# Fitting a minibinder to a NUDIX hydrolase

The surface this binder covers is a stretch of strands, bordered by loops and short helical segments, on a NUDIX hydrolase from Weeksellaceae. The binder, a 74-residue miniprotein, meets it mainly through two helices and the loop between them.

Target sequence: MKKDKIDFVASGIIINKNAVLMIWHSKLKAWLFPGGHIENNETMEEAVIRECKEEVNLDTEVFNNKVGELSDDSVVEENLPFCILKEPIKEPNNFHYHIDFIYKLKPKNIEEFNLQPNAKWVKKEDIESLDTFDNVKKLLKKIL

Starting binder: LREYRDRARRQLAFLVEAMETGEFRLNIAVARWLARIGRQLGYRARIEPDPDDPDAVILVLRNPRRSYRLKATA

Co-folded model of the target and the binder:
Amino acid sequence: MKKDKIDFVASGIIINKNAVLMIWHSKLKAWLFPGGHIENNETMEEAVIRECKEEVNLDTEVFNNKVGELSDDSVVEENLPFCILKEPIKEPNNFHYHIDFIYKLKPKNIEEFNLQPNAKWVKKEDIESLDTFDNVKKLLKKIL
Amino acid sequence: LREYRDRARRQLAFLVEAMETGEFRLNIAVARWLARIGRQLGYRARIEPDPDDPDAVILVLRNPRRSYRLKATA
Repeated sequence: MKKDKIDFVASGIIINKNAVLMIWHSKLKAWLFPGGHIENNETMEEAVIRECKEEVNLDTEVFNNKVGELSDDSVVEENLPFCILKEPIKEPNNFHYHIDFIYKLKPKNIEEFNLQPNAKWVKKEDIESLDTFDNVKKLLKKIL
Repeated sequence: LREYRDRARRQLAFLVEAMETGEFRLNIAVARWLARIGRQLGYRARIEPDPDDPDAVILVLRNPRRSYRLKATA
């Protein structure tokens, strides 16, 4: 029995004014969240922030999704990913899976941001016509 | 607190299954995160070298009911 080939990646849902920043992925031919492989020398949060800076040239930070007041002597609340997905990646001659740690992010300095040609802001009304995968549309509907 | 722990428990279970059934390169960041979450859920957790493979490590998660030894292979 053949085991699944798995890569660990982190992706960022960058939210500004009820829109999510998406990038065109040329190999998968779809609009996706920015993101990439997690390196051994960084945390998952550091990975997603680095990838967003590299891919869309935007400084970001993870949404604080902690409730607060949950930490005590035995429990420290982590800033958990928004979700974790196992995604089939159907690349030519390289079928594999990503375990994708998905974080909600916010821009740090949106006023200085210049949108690049491979990126666009997606609003709720844009979801159904977006050229992307069904699971990405489902995620966008939960966000927007 | 219960909702946080339920989310953490589901995420832990999902990742443990993926790491047990998959072929992957070890990722220390994921292993460290799992160790922290595991400890919050009542596991003893540590990351140790694999004595039989100098390029691998083992994440050990144990509680009275369950024990996981998770290693990555190239």

Every structure and outcome here is computed, and none has been checked by experiment. Each round makes one or more swaps in the binder and compares the result with the baseline, the best design up to that point.

## Helix 1 and the connecting loop

What does Y4→R do near the start of helix 1? The design comes out behind in the prediction. The tyrosine lies against target L70, E77 and L80 and hydrogen-bonds to the backbone of E78. Arginine turns instead to target N65 and the K66 backbone, and binder R7 loses its hold on target L80 and P81. A flexible, charged chain seems a poor substitute for a ring beside these leucines.

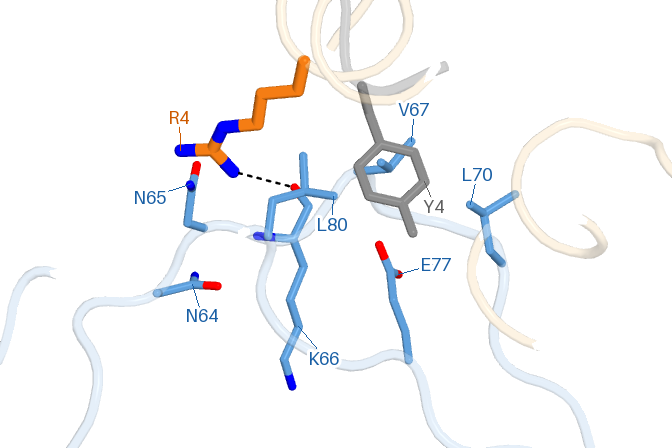
Y4→R near target N65, K66, L70, E77 and L80, with the old side chain gray, the new one orange and target residues blue. Here and below, any dashes link polar atoms that lie close in one sampled model; the text counts only contacts that most of the models share.

How does N27→D + A29→Q fare, where the loop enters helix 2? It falls behind the baseline. Binder N27 rests on target I38 and hydrogen-bonds to its backbone, whereas aspartate, with no side-chain donor, only grazes I38 and F8. Glutamine at 29 merely brushes target N41, E42 and M44, adding little for its size. Either swap could be responsible.

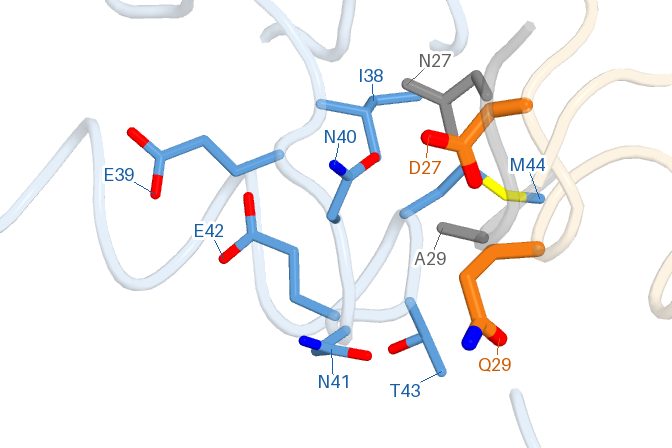
N27→D + A29→Q beside the target stretch from I38 to M44.

And R7→F + A8→I, side by side in helix 1? The prediction puts this pair far behind. In the baseline, binder R7 leans on target L80 and hydrogen-bonds to the P81 backbone, while A8 sits just within reach of L80. The variant cannot be placed reliably, so its contacts are unknown. Losing the hydrogen bond and crowding a tight spot are both plausible causes.

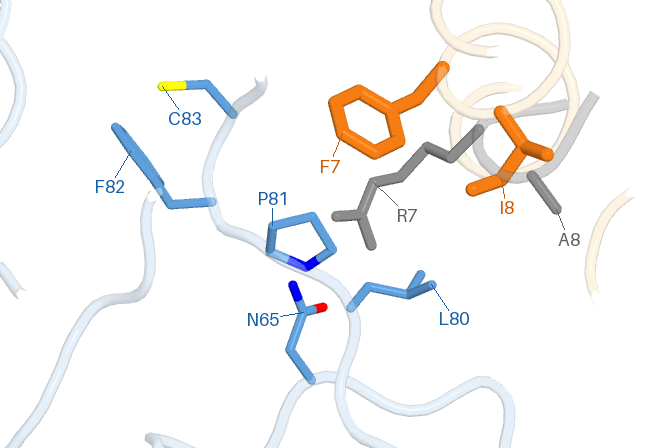
R7→F + A8→I near target L80, P81, F82 and C83.

What follows from F14→M + E23→D, in helix 1 and the loop? This design also trails. The ring of binder F14 spans target I84, L85 and K86, but methionine reaches only I84. Aspartate at 23 keeps the backbone-to-backbone hydrogen bonds with target D4 and I6 and adds contact with K3. Reduced coverage at 14 may be the cost, though this round cannot separate the swaps.

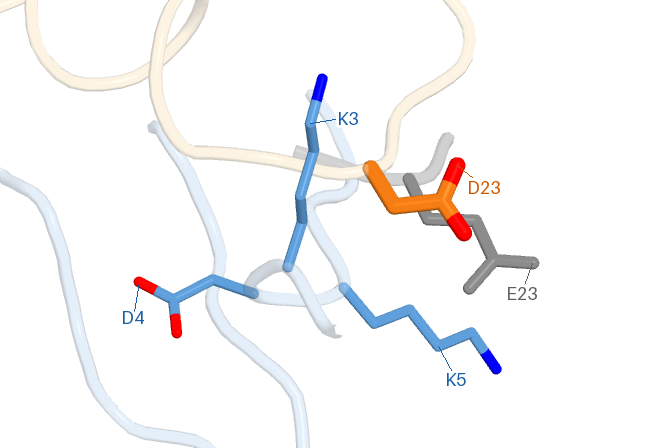
E23→D next to target K3, D4 and K5.

Where does N27→G leave the loop? It comes out ahead in the prediction and becomes the baseline. Glycine gives up the asparagine's contact and hydrogen bond with target I38 and only skims N40, so the contacts do not explain the gain. Perhaps glycine lets the backbone turn more comfortably into helix 2, a freedom that neither asparagine nor aspartate offers to the same degree.

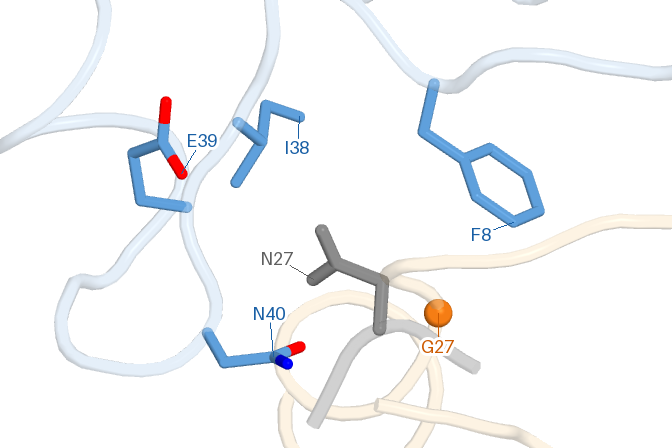
N27→G among target F8, I38, E39 and N40.

What about E23→I, earlier in the same loop? The variant lands behind the new baseline. Like aspartate before it, isoleucine preserves the backbone pairing with target D4 and I6 and touches K3. Farther off, binder Y4 loses target E77 and its bond to E78. Glutamate may suit this lysine-rich end of the target better than a shorter or nonpolar side chain, but the local contacts do not show why.

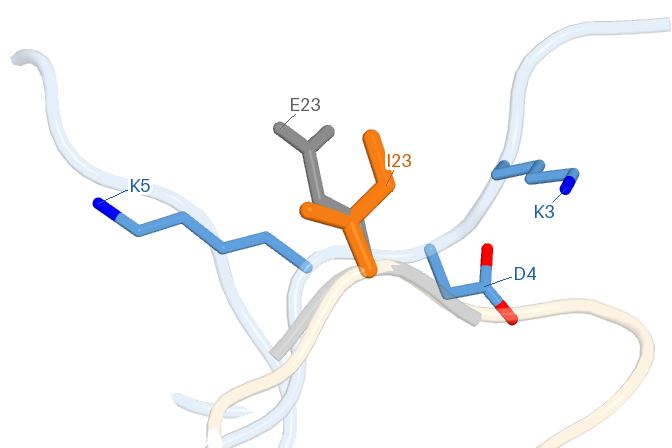
E23→I alongside target K3, D4 and K5.

How does helix 1 respond to A8→I + F14→I? The design drops far behind, and the binder shifts on the target. Where A8 rested on target L80, isoleucine meets P81 and C83. At 14, the phenylalanine's spread over target I84, L85 and K86 gives way to no consistent contact. Both designs containing isoleucine at 8 fare very poorly, which suggests limited room there, although each carries another swap.

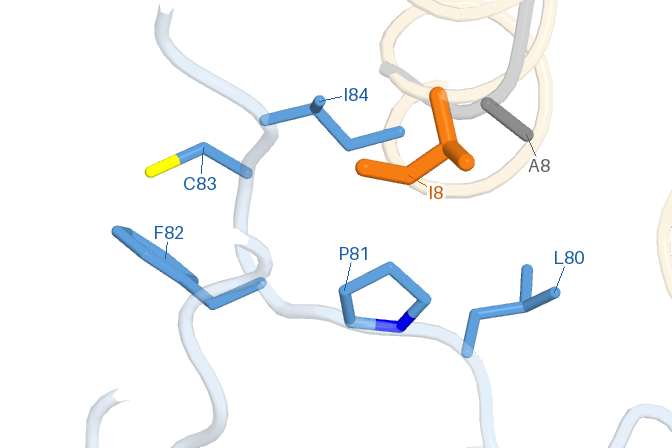
A8→I near target L80 through I84, with the old binder laid onto the new pose.

## Helix 2

What happens with V30→P, early in helix 2? It comes out far behind in the prediction. Valine touches target M44 in this baseline, and proline touches both M44 and I38, so lost local contact is not the explanation. Proline restricts the backbone and lacks an amide hydrogen, and it may distort the helix where it meets the target.

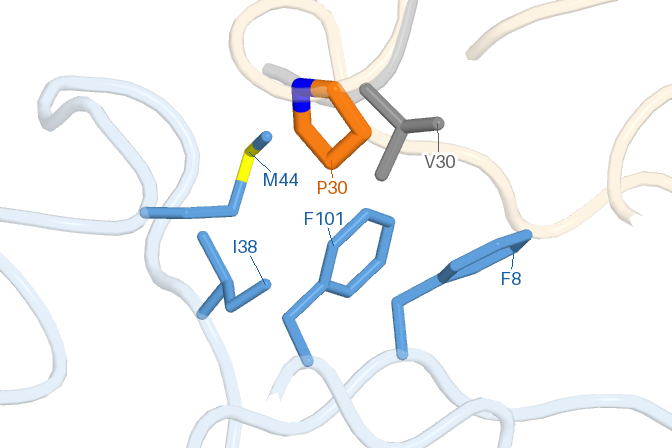
V30→P among target F8, I38, M44 and F101.

What does R36→P bring, farther along the helix? The result is again a large step behind. Binder R36 forms a salt bridge with target E78, and with proline there is no trustworthy placement of the binder to inspect. The swap removes the positive charge and probably disrupts the helix as well.

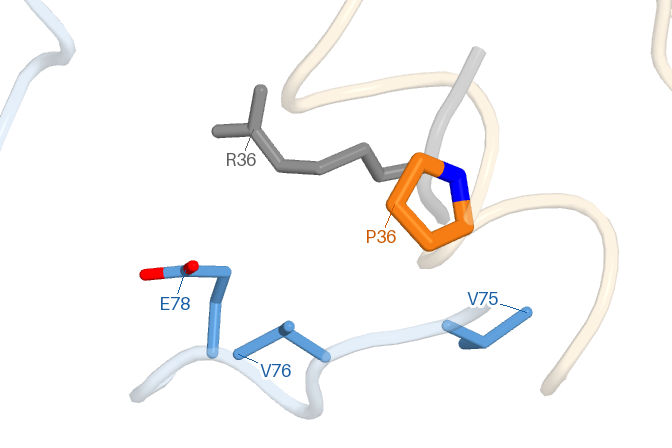
R36→P near target V75, V76 and E78.

And R36→H at the same position? Histidine, too, finishes far behind. It still touches target E78, but the salt bridge is gone. Histidine is shorter than arginine, mostly uncharged at neutral pH, and much easier to fit in a helix than proline. Taken together, the two rounds point to the charge pair itself as important.

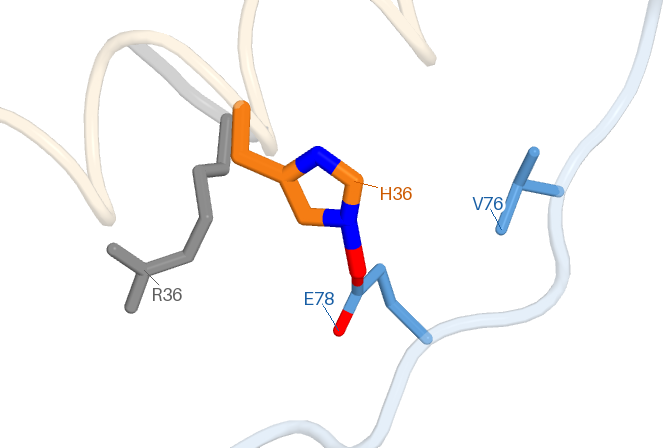
R36→H with target V76 and E78.

## The central strands and their rim

How does A18→V + L26→G compare, late in helix 1 and in the loop? The prediction places it ahead, and both swaps join N27→G in the baseline. Alanine scarcely reaches target I6 and I99, while valine nestles against I6, F8 and I99. Position 26 has little contact before or after, and binder R32 gains a hydrogen bond to the target's N40 backbone. Valine plausibly fills a hydrophobic gap, but the extra glycine may also help, so the credit stays with the pair.

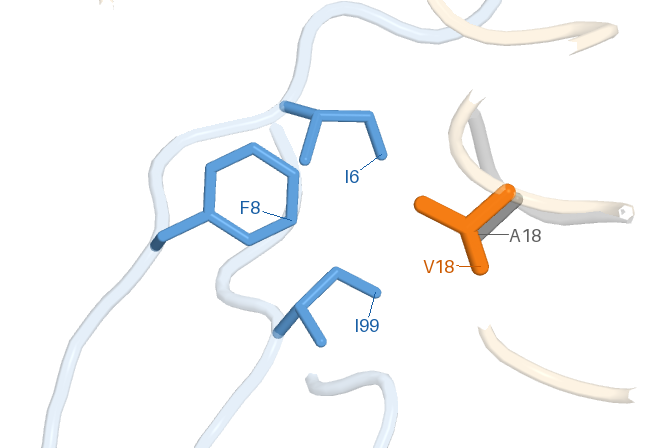
A18→V among target I6, F8 and I99.

What comes of Q11→I + W33→F, one swap in each helix? The design comes out about level, and the baseline stays. Isoleucine at 11 keeps target I84 and trades the glutamine's hydrogen bond to the P81 backbone for contact with L80. Phenylalanine at 33 keeps target M44 and P81 but touches E78 in place of F101. Both remain against nonpolar surface, so they may be tolerated, or their effects may cancel.

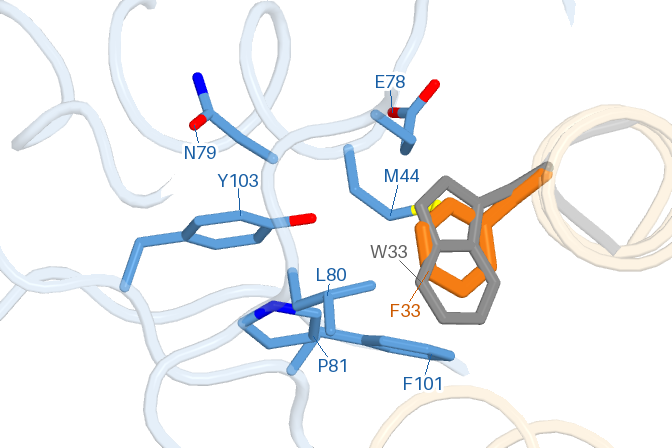
W33→F near target M44, E78, P81 and F101.

What is the effect of I28→K at the start of helix 2? The prediction is essentially unchanged, and the swap is not kept. Isoleucine only grazes target N40, whereas lysine lies against it and bonds to it through the binder's backbone. Binder R32 also gains a hydrogen bond to the target's E42 backbone. Such polar contacts at the rim may do little more than replace bonds to water.

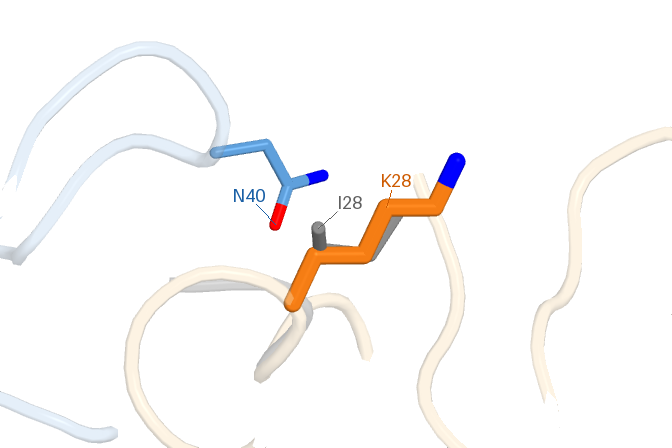
I28→K beside target N40.

Where does V18→F + A74→N, in helix 1 and at the C-terminus, end up? It ends up far behind. Phenylalanine keeps target I6 and I99 but exchanges the valine's contact with F8 for K86, and binder F14 loses target I99. Asparagine at 74 touches and hydrogen-bonds to target N40, which alanine bonded through its backbone, while binder R32 loses its bond there. The ring may be too big for the space valine fills, though the terminal swap could contribute.

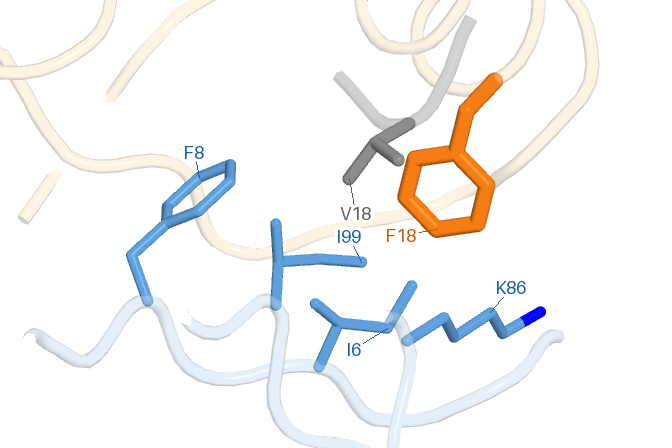
V18→F with target I6, F8, K86 and I99.

How does A29→L play out in helix 2? It comes out behind in the prediction. Alanine lightly brushes target I38, E39, E42 and M44, while leucine presses on I38, E42, T43 and M44. Elsewhere, binder R7 and R32 lose their hydrogen bonds to the target backbone, and R36 loses close contact with target E78. As with the earlier glutamine, a larger residue here may keep the binder from seating well.

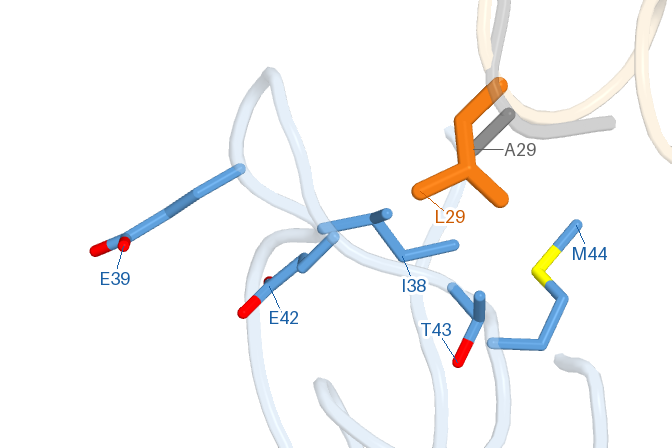
A29→L against target I38, E39, E42, T43 and M44.

What does the loop make of F24→H? The two designs are roughly even, so phenylalanine stays. Histidine lies on target I6 and F8 just as the old ring does. Next door, binder R25 gains backbone pairing with target I6 and a salt bridge to D7. A flat ring of either kind seems to serve, although the new bonds could be offsetting weaker hydrophobic contact.

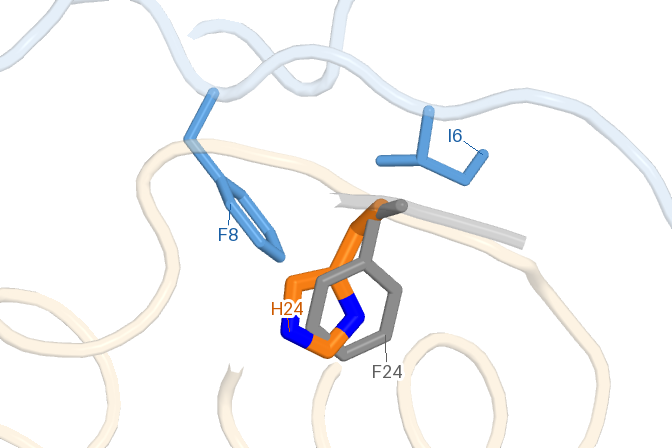
F24→H over target I6 and F8.

## The contact face of helix 1

What results from Y4→F + L15→M? The pair comes out neither ahead nor behind and is not carried forward. Without the hydroxyl, position 4 loses its bond to the target's E78 backbone and moves from V67, L70 and L80 to E77 and L80. Methionine keeps the leucine's contacts with target I84 and F101 and adds F8 and I99, though binder V18 loses I6 and F8. Set beside Y4→R, this hints that the ring matters more than the hydroxyl, unless methionine is compensating.

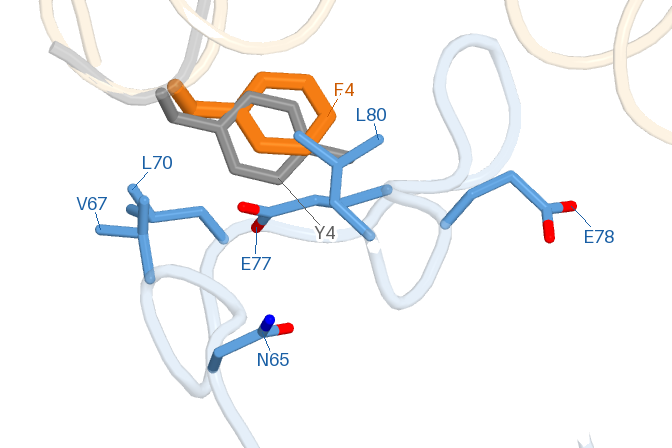
Y4→F near target V67, L70, E77, E78 and L80.

And F14→Y, midway along the helix? The prediction calls it about even, leaving the baseline in place. Phenylalanine now lies on target I84 and I99, while tyrosine keeps only I84, and binder V18 loses target I6. The hydroxyl makes no evident bond. Since the designs with methionine or isoleucine here fell behind, an aromatic ring may be preferred, though those designs had other swaps too.

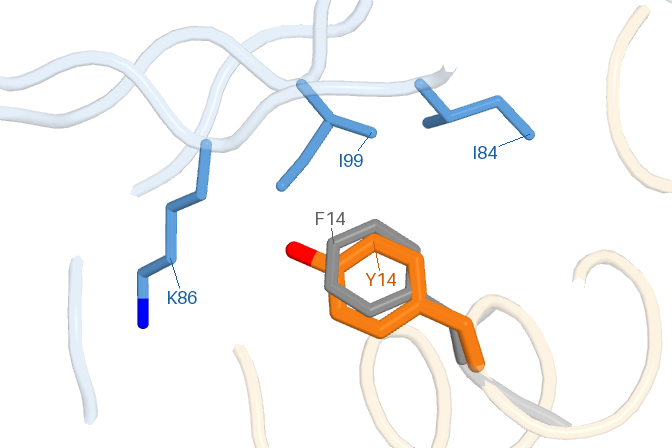
F14→Y near target I84, K86 and I99.

## What this target wants

The best design is the baseline carrying A18→V + L26→G + N27→G. It comes out far ahead of the starting binder in the prediction, with a confidently modelled interface.

Final binder: LREYRDRARRQLAFLVEVMETGEFRGGIAVARWLARIGRQLGYRARIEPDPDDPDAVILVLRNPRRSYRLKATA

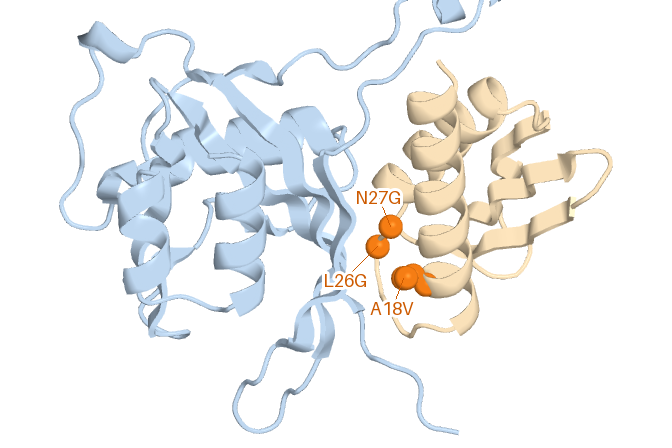
The whole final complex, with the target pale blue, the binder pale orange and side chains that differ from the start as orange spheres.

The predictions favor nonpolar cover for target I6, F8, I84, I99 and F101, supplied by binder F14, L15, V18, F24 and V30, with W33 extending it over target M44 and P81. Rings suit binder positions 14, 24 and 33, and a modest branched side chain suits 18. A further ring at 4 covers the target's L70 and L80.

Among polar contacts, the strongest case is for binder R36 paired with target E78. Binder R7 and Q11 bond to the target's P81 backbone, although Q11 appears replaceable, and E23 pairs with the backbone of target D4 and I6. The favored loop has glycine at 27 and also at 26, where it was only tried alongside valine at 18.

The predictions argue against proline at binder positions 30 and 36, histidine at 36, arginine at 4, isoleucine at 23 and leucine at 29. Less certainly, because the evidence comes from paired swaps, they discourage bulk at 8 and 18. Added contacts alone do not ensure better predicted binding, so each side chain should fit its space without disturbing the rest of the interface.